The target is the transcriptional antiterminator Rof from Alkalimonas: MIIDCDQHDWVEIFCLRRQLLLLNLLDGTALTVRATDTRNTVEQEYLLCETASGERAIPMLAIASIQPLHDCGQTDGEAIQLKLQEAPK

The starting binder is a nanobody, numbered sequentially along its chain: EVQLVESGGGLVQPGGSLRLSCTTSTSLSRFVQSGWYRQAPGKQRELVASISSDGNTFYADSMKGRFTISRDNARNTVFLEMNNLTTEDTAVYYCNAVEVFGLDYAPRYWGQGTQVTVSS

Co-folded model of the target and the binder:
């Protein structure tokens, strides 16, 4: 399972900018993080991020949407919808 | 202390419509996002729709075209208009809102829930 190419581009931009993000997770929780990188394994894709408790890897499959924020906490543009698609093989 | 109060739920026939309201005890401008989740019996809670502080909306795929989220900042109220309801829409609908204070500090507030039942 992988995310769409367009969402990959936005996630890469967030990582390059070290963007503050509000993550809406599939389980209904909210988490603010600072994007740092991505990591792909053969099993799944991860967003690497900085949290208050240290660095975390969050499975892309656990994320319903990503809302980029300015450092002040205000929204910075549109939220990104993550839609899963089957990996090509 | 943030309080969210839902109203507008009830019993409706398939194909019918309902409008849910959620009134907050404080200014909606405090929240980065507000919106609706739902939970059907025996199922996990799921996101239905959200609206960001800049007005951008998000809808889960199964709700697109049928549901509309909106807000009225002057009345501190978030609305969910639901059309073409089916029995699969039967659930408790929860209003929610999120503030952001910093890393790991984004509290989400929940209402008590309002029951929507779609049955003939």
């Amino acid at each position: 399972m992988i995310i769409d190419c367009d969402q990959h581009d936005w996630v890469e931009i967030f990582c390059l900018r070290r963007q503050l993000l509000l993550l809406n997770l599939l389980d209904g929780t909210a988490l603010t993080v600072r994007a740092t990188d991505t990591r792909n394994t053969v099993e799944q894709e991860y967003l690497l991020c900085e949290t208050a408790s240290g660095e975390r890897a969050i499975p892309m499959l656990a994320i319903a949407s990503i809302q980029p924020l300015h450092d002040c906490g205000q929204t910075d543009g549109e939220a990104i919808q993550l839609k899963l698609q089957e990996a090509p093989k | 202390e943030v309080q969210l109060v839902e109203s507008g739920g009830g019993l409706v026939q398939p194909g019918g419509s309902l409008r849910l309201s959620c009134t907050t005890s404080t200014s909606l401008s405090r929240f980065v996002q507000s919106g609706w989740y739902r939970q059907a019996p025996g199922k996990q809670r799921e996101l239905v729709a959200s609206i960001s502080s800049d007005g951008n909306t998000f809808y889960a795929d199964s709700m697109k075209g049928r549901f509309t989220i909106s807000r009225d900042n002057a009345r501190n109220t978030v609305f969910l208009e639901m059309n073409n309801l089916t029995t699969e829409d039967t659930a408790v609908y929860y209003c929610n809102a999120v503030e952001v204070f910093g890393l790991d500090y984004a509290p989400r507030y929940w209402g008590q829930g309002t029951q929507v039942t779609v049955s003939s």

All structures and binding outcomes here are computational predictions, and none has been measured.

Trial 1. Binder residue N56, in CDR2, only grazes target G77 and E78. What does N56M do?

Result: The substitution is predicted to be tolerated. Methionine rests against target E78 without a clear benefit, so the starting design remains the reference, the best design so far.

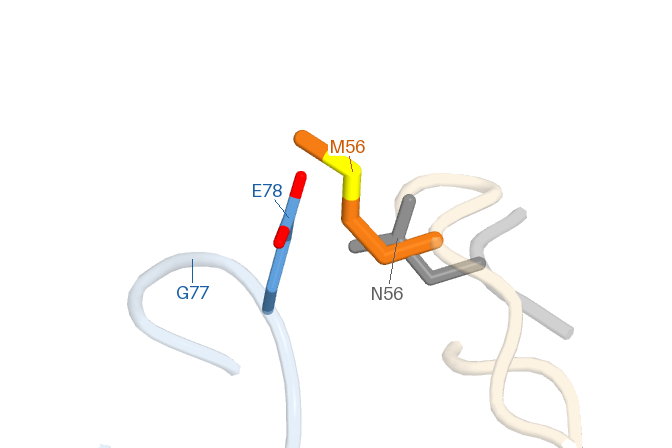
N56M beside target G77 and E78, with the old side chain gray, the new one orange and target residues blue. In every panel, a dashed line is a polar contact in that particular model; some don't hold up in repeat predictions, and the text doesn't count them.

Trial 2. In CDR3, R108 hydrogen-bonds to target N24 and the backbone of target G28. How does R108I fare?

Result: Computed binding goes down, and the variant cannot be placed reliably on the target. Isoleucine cannot make arginine's side-chain hydrogen bonds and may fit poorly in this setting. The reference stands.

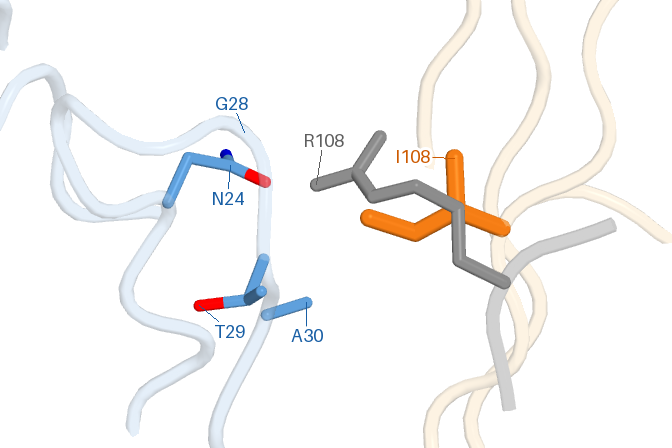
R108I with target N24, G28, T29 and A30.

Trial 3. Y59 in CDR2 brushes target Q81. In CDR3, V100 lies against target T32 and L69, and A106 against target T32. What follows from Y59P+V100S+A106L?

Result: The set is predicted to be damaging, leaves the binding arrangement uncertain and is dropped. Proline may distort the backbone, serine offers less surface and leucine may crowd its site, but their effects cannot be separated.

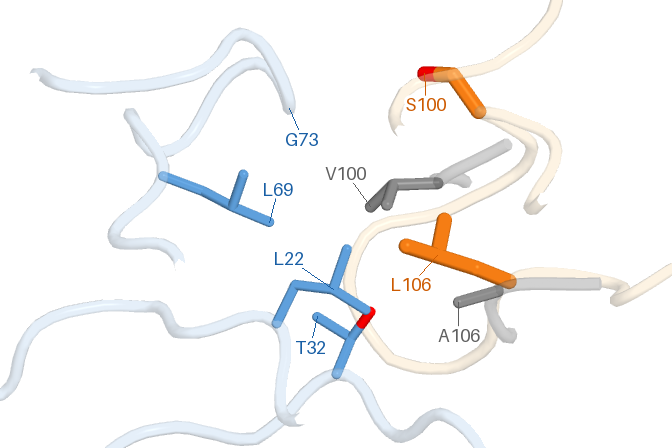
V100S and A106L with target L22, T32, L69 and G73.

Trial 4. V98 in CDR3 makes nonpolar contact with target L22 and A30. What is the effect of V98P?

Result: It is expected to reduce affinity, and no dependable model of the complex emerges. Proline removes a backbone hydrogen-bond donor and restricts the chain, which may disturb the base of CDR3. V98 stays.

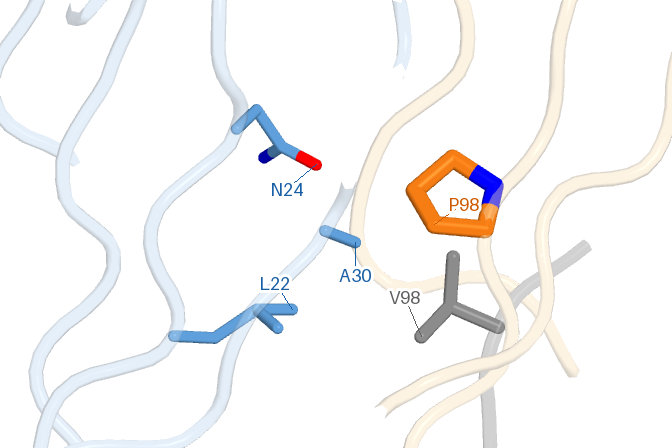
V98P with target L22, N24 and A30.

Trial 5. In CDR2, S52 lightly touches target Q67 and T75, while D54 hydrogen-bonds to target T75. A106 in CDR3 contacts target T32. How does S52N+D54E+A106T compare?

Result: The combination is predicted to be advantageous and becomes the reference. N52 hydrogen-bonds to target Q67, E54 keeps the bond to target T75, and both lie against that threonine and bond to the backbone of target G77. T106 meets target A30 and hydrogen-bonds to the side chain and backbone of target T32. Longer polar side chains and a new hydroxyl plausibly reach partners that were out of range, though no single substitution can be credited.

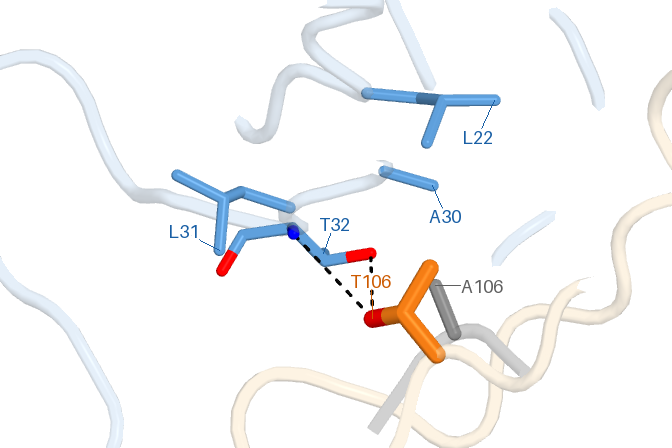
A106T with target L22, A30, L31 and T32.

Trial 6. F58 in CDR2 now spreads across target S65, A79, I80 and Q81. What happens with F58L?

Result: Computed binding goes up, and L58 is carried forward. In this model leucine retains only the contact with target Q81, while binder Y37 loses touch with target G28 and D104 gains contact with target T51. The contacts do not readily explain the gain, although a smaller hydrophobic side chain may seat more easily than the ring.

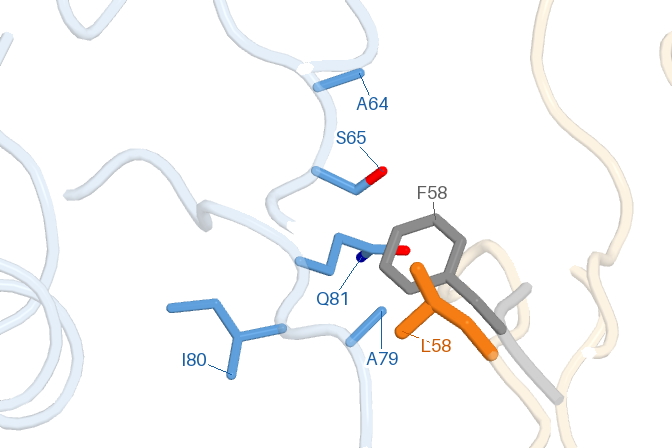
F58L with target S65, A79, I80 and Q81.

Trial 7. In the current reference, N56 rests on target E78. What does N56M do in this setting?

Result: The variant is about level by the score. Methionine touches target G77 as well as E78, but the extra surface appears to add little, and N56 is retained.

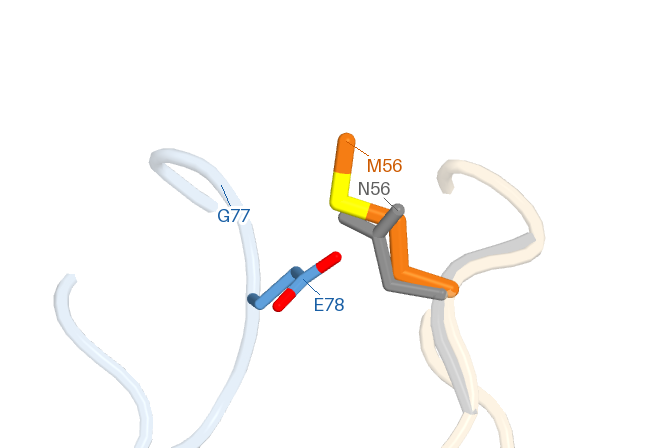
N56M near target G77 and E78.

Trial 8. R108 still hydrogen-bonds to target N24 and the backbone of target G28. How does R108V fare?

Result: It is expected to enhance affinity and becomes the reference. Valine gives up those bonds and settles against target T29 and A30, while framework residue W110 gains a hydrogen bond to the backbone of target G28. A compact side chain may let the binder nestle against this strand. Isoleucine lowered computed binding in trial 2, but on an earlier reference, so the difference could reflect either size or context.

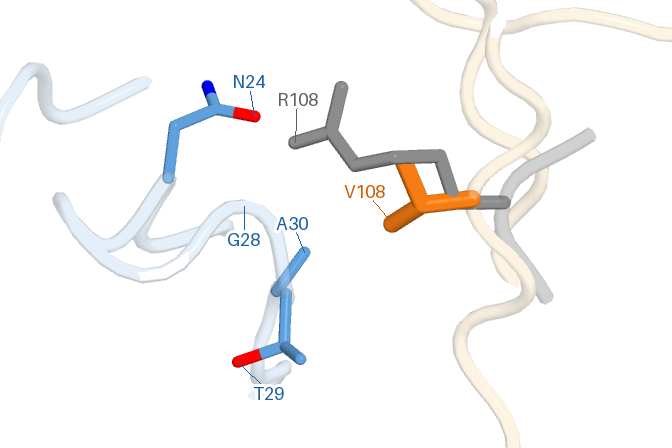
R108V with target N24, G28, T29 and A30.

Trial 9. Q33 in CDR1 lies against target L22 and hydrogen-bonds to target N24. N52 bonds to target Q67 and the G77 backbone and touches target T75, while G102 in CDR3 skims target T32. What comes of Q33T+N52S+G102D?

Result: Computed binding goes down sharply, and the reference stands. T33 touches target Q67 instead of its former partners, S52 keeps only the contact with target T75, and D102 remains peripheral. Neighboring S53 and E54 also lose bonds to target T75 and G77, respectively. Shorter side chains at 33 and 52 may unravel the polar network, though the new charge at 102 could contribute.

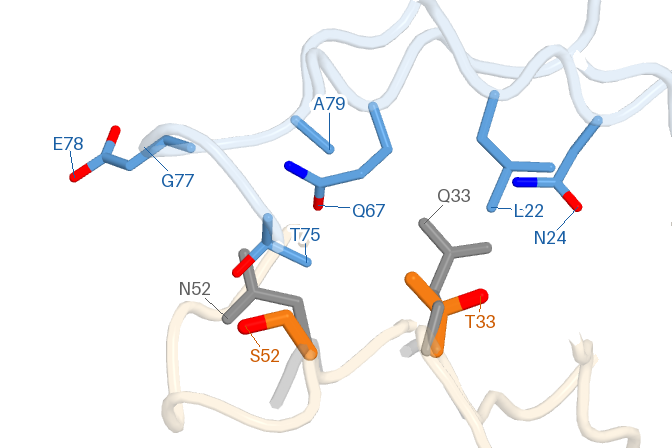
N52S and Q33T with target L22, N24, Q67, T75 and G77.

Trial 10. With V108 in place, N56 still contacts target E78. What is the effect of N56M now?

Result: The substitution is again predicted to be tolerated and is not adopted. Methionine meets target G77 and E78, and its similar showing on different references suggests that this position gains little from hydrophobic bulk.

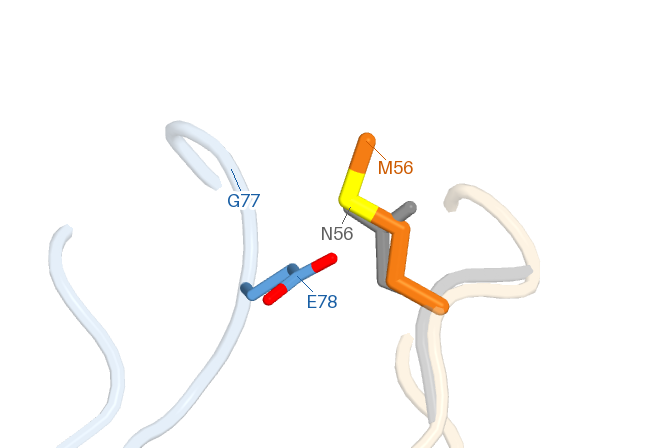
N56M alongside target G77 and E78.

Trial 11. Q33 combines contact with target L22 and a hydrogen bond to target N24. How does Q33L compare?

Result: The variant is inferior by the score, so Q33 stays. Leucine preserves the contact with target L22 but cannot bond to N24, and new CDR3 contacts with target L31 and T51 do not compensate. Together with trial 9, this suggests that glutamine's reach and amide both matter.

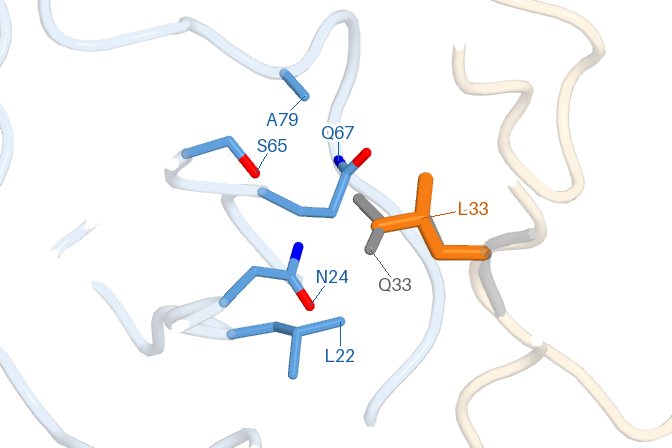
Q33L with target L22, N24 and Q67.

Trial 12. L103 in CDR3 sits against target T32, V33 and A52. What does L103I do?

Result: Computed binding is essentially unchanged, as is the reference. Isoleucine keeps target A52 and trades T32 and V33 for L20 and T51, apparently exchanging one nonpolar fit for a comparable one.

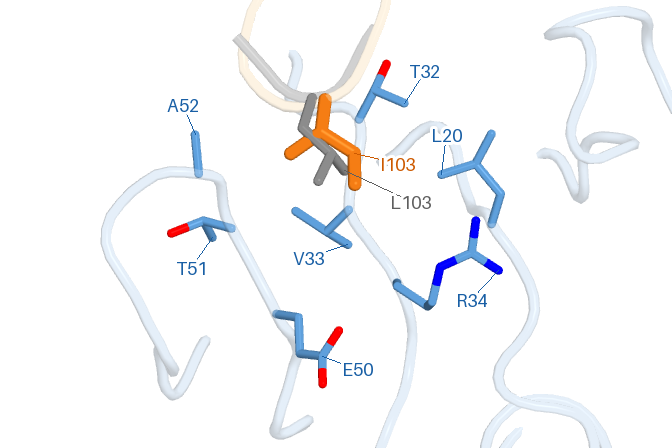
L103I with target L20, T32, V33, T51 and A52.

Trial 13. Y59 grazes target Q81, V100 contacts target L22, T32 and L69, and L103 touches target T32, V33 and A52. What follows from Y59N+V100T+L103I?

Result: The set is superior by the score and becomes the reference. N59 has no persistent target contact, T100 hydrogen-bonds to target T32, and I103 lies against target L20, T51 and A52. Threonine keeps valine's branched shape, which the serine of trial 3 lacked, while adding a hydroxyl. Since L103I alone was neutral, that hydroxyl is a plausible contributor, but Y59N or the combination could also be responsible.

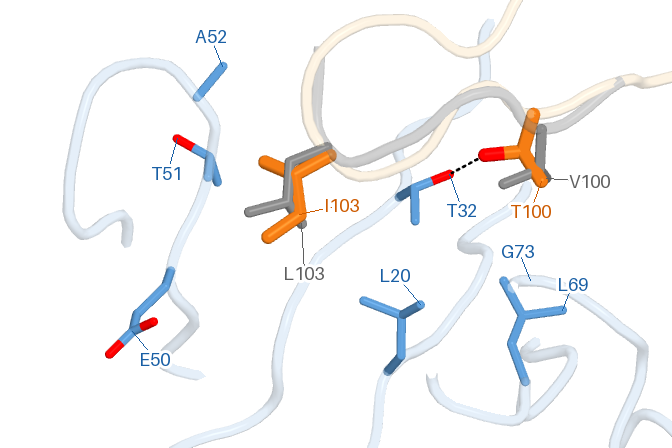
L103I and V100T with target L20, T32, T51, A52 and L69.

Trial 14. E54 hydrogen-bonds to target T75 and the G77 backbone. L58 now covers target A79, I80 and Q81, and I103 meets target L20, T51 and A52. How does E54T+L58D+I103A fare?

Result: It is predicted to be severely damaging and is discarded, with no trustworthy placement on the target. The set shortens a hydrogen-bonding side chain, puts charge on a largely nonpolar patch and trims a hydrophobic contact. Any of these could account for the loss.

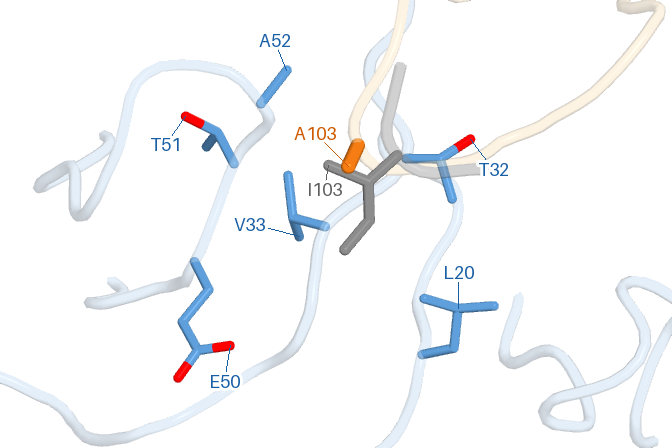
I103A, laid onto the earlier design's pose, with target L20, T51 and A52.

Trial 15. L58 lies along target A79, I80 and Q81. What happens with L58P alone?

Result: The substitution is expected to reduce affinity greatly, so L58 stays. Proline touches only target A79, while N52 loses some contact with target Q67 and N56 loses its bond to the target G77 backbone. Proline probably both covers less of the patch and distorts CDR2.

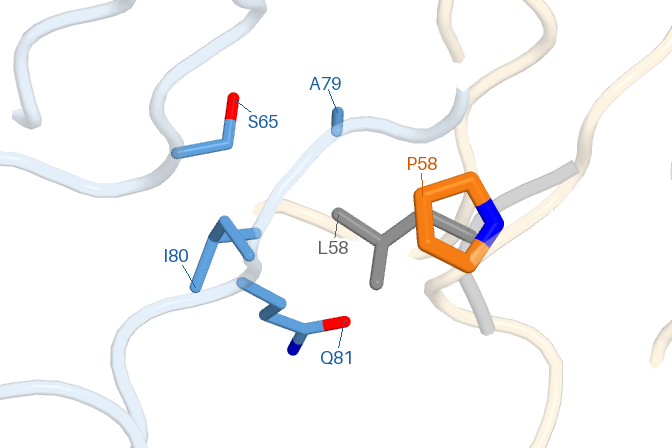
L58P with target S65, A79, I80 and Q81.

Trial 16. S53 in CDR2 hydrogen-bonds to target T75. What is the effect of S53N?

Result: It is predicted to be tolerated, and the reference is unchanged. Asparagine preserves the bond, suggesting that either small polar side chain can serve.

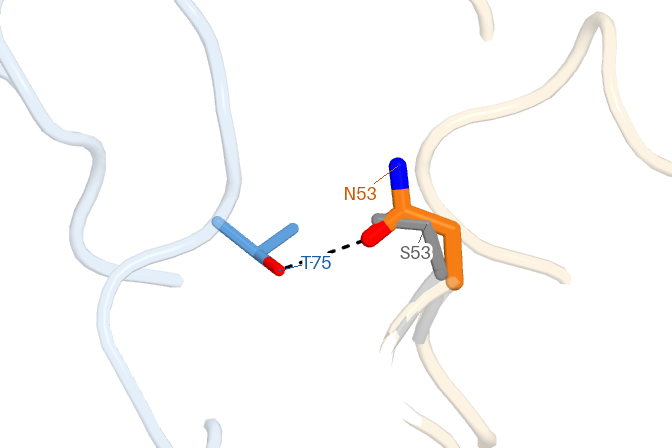
S53N with target T75.

The best design overall comes from trial 13. It carries S52N+D54E+F58L+Y59N+V100T+L103I+A106T+R108V, has a confidently modelled interface and is far superior to the start by the score.

Its sequence is: EVQLVESGGGLVQPGGSLRLSCTTSTSLSRFVQSGWYRQAPGKQRELVASINSEGNTLNADSMKGRFTISRDNARNTVFLEMNNLTTEDTAVYYCNAVETFGIDYTPVYWGQGTQVTVSS

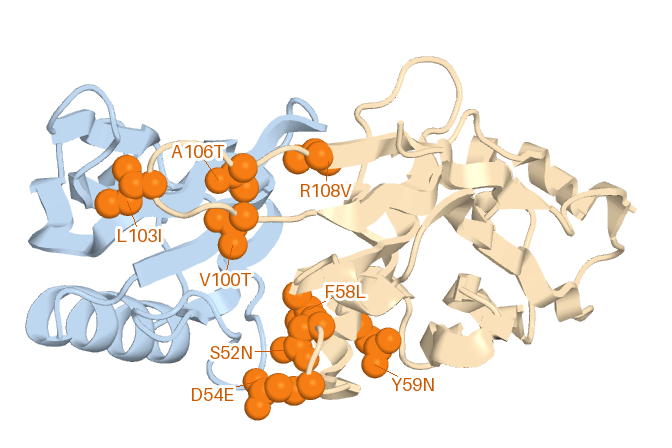
The final complex, with the target pale blue, the binder pale orange and side chains that differ from the start as orange spheres.

Against target L20 to T32 and the nearby T51 and A52, the predictions favor compact binder side chains: valine at 98 and 108, leucine or isoleucine at 103, and threonines at 100 and 106 that hydrogen-bond to target T32. Binder Q33 suits the spot where nonpolar target L22 adjoins polar N24.

Around target Q67, T75 and G77, they favor polar CDR2 residues: N52, serine or asparagine at 53, and E54. Support for N52, E54 and both threonines comes only from combined substitutions. Leucine is preferred at binder position 58, against target A79 to Q81, whereas 56 accepts asparagine or methionine. Framework residues W110 and D61 add a hydrogen bond to target G28 and a salt bridge to target K83, though neither was varied.

The predictions argue against proline at binder positions 58 and 98, losing the amide at 33 and, on the starting design at least, isoleucine at 108. More tentatively, they disfavor charge at 58 and shortening the side chains at 52, 54 and 103.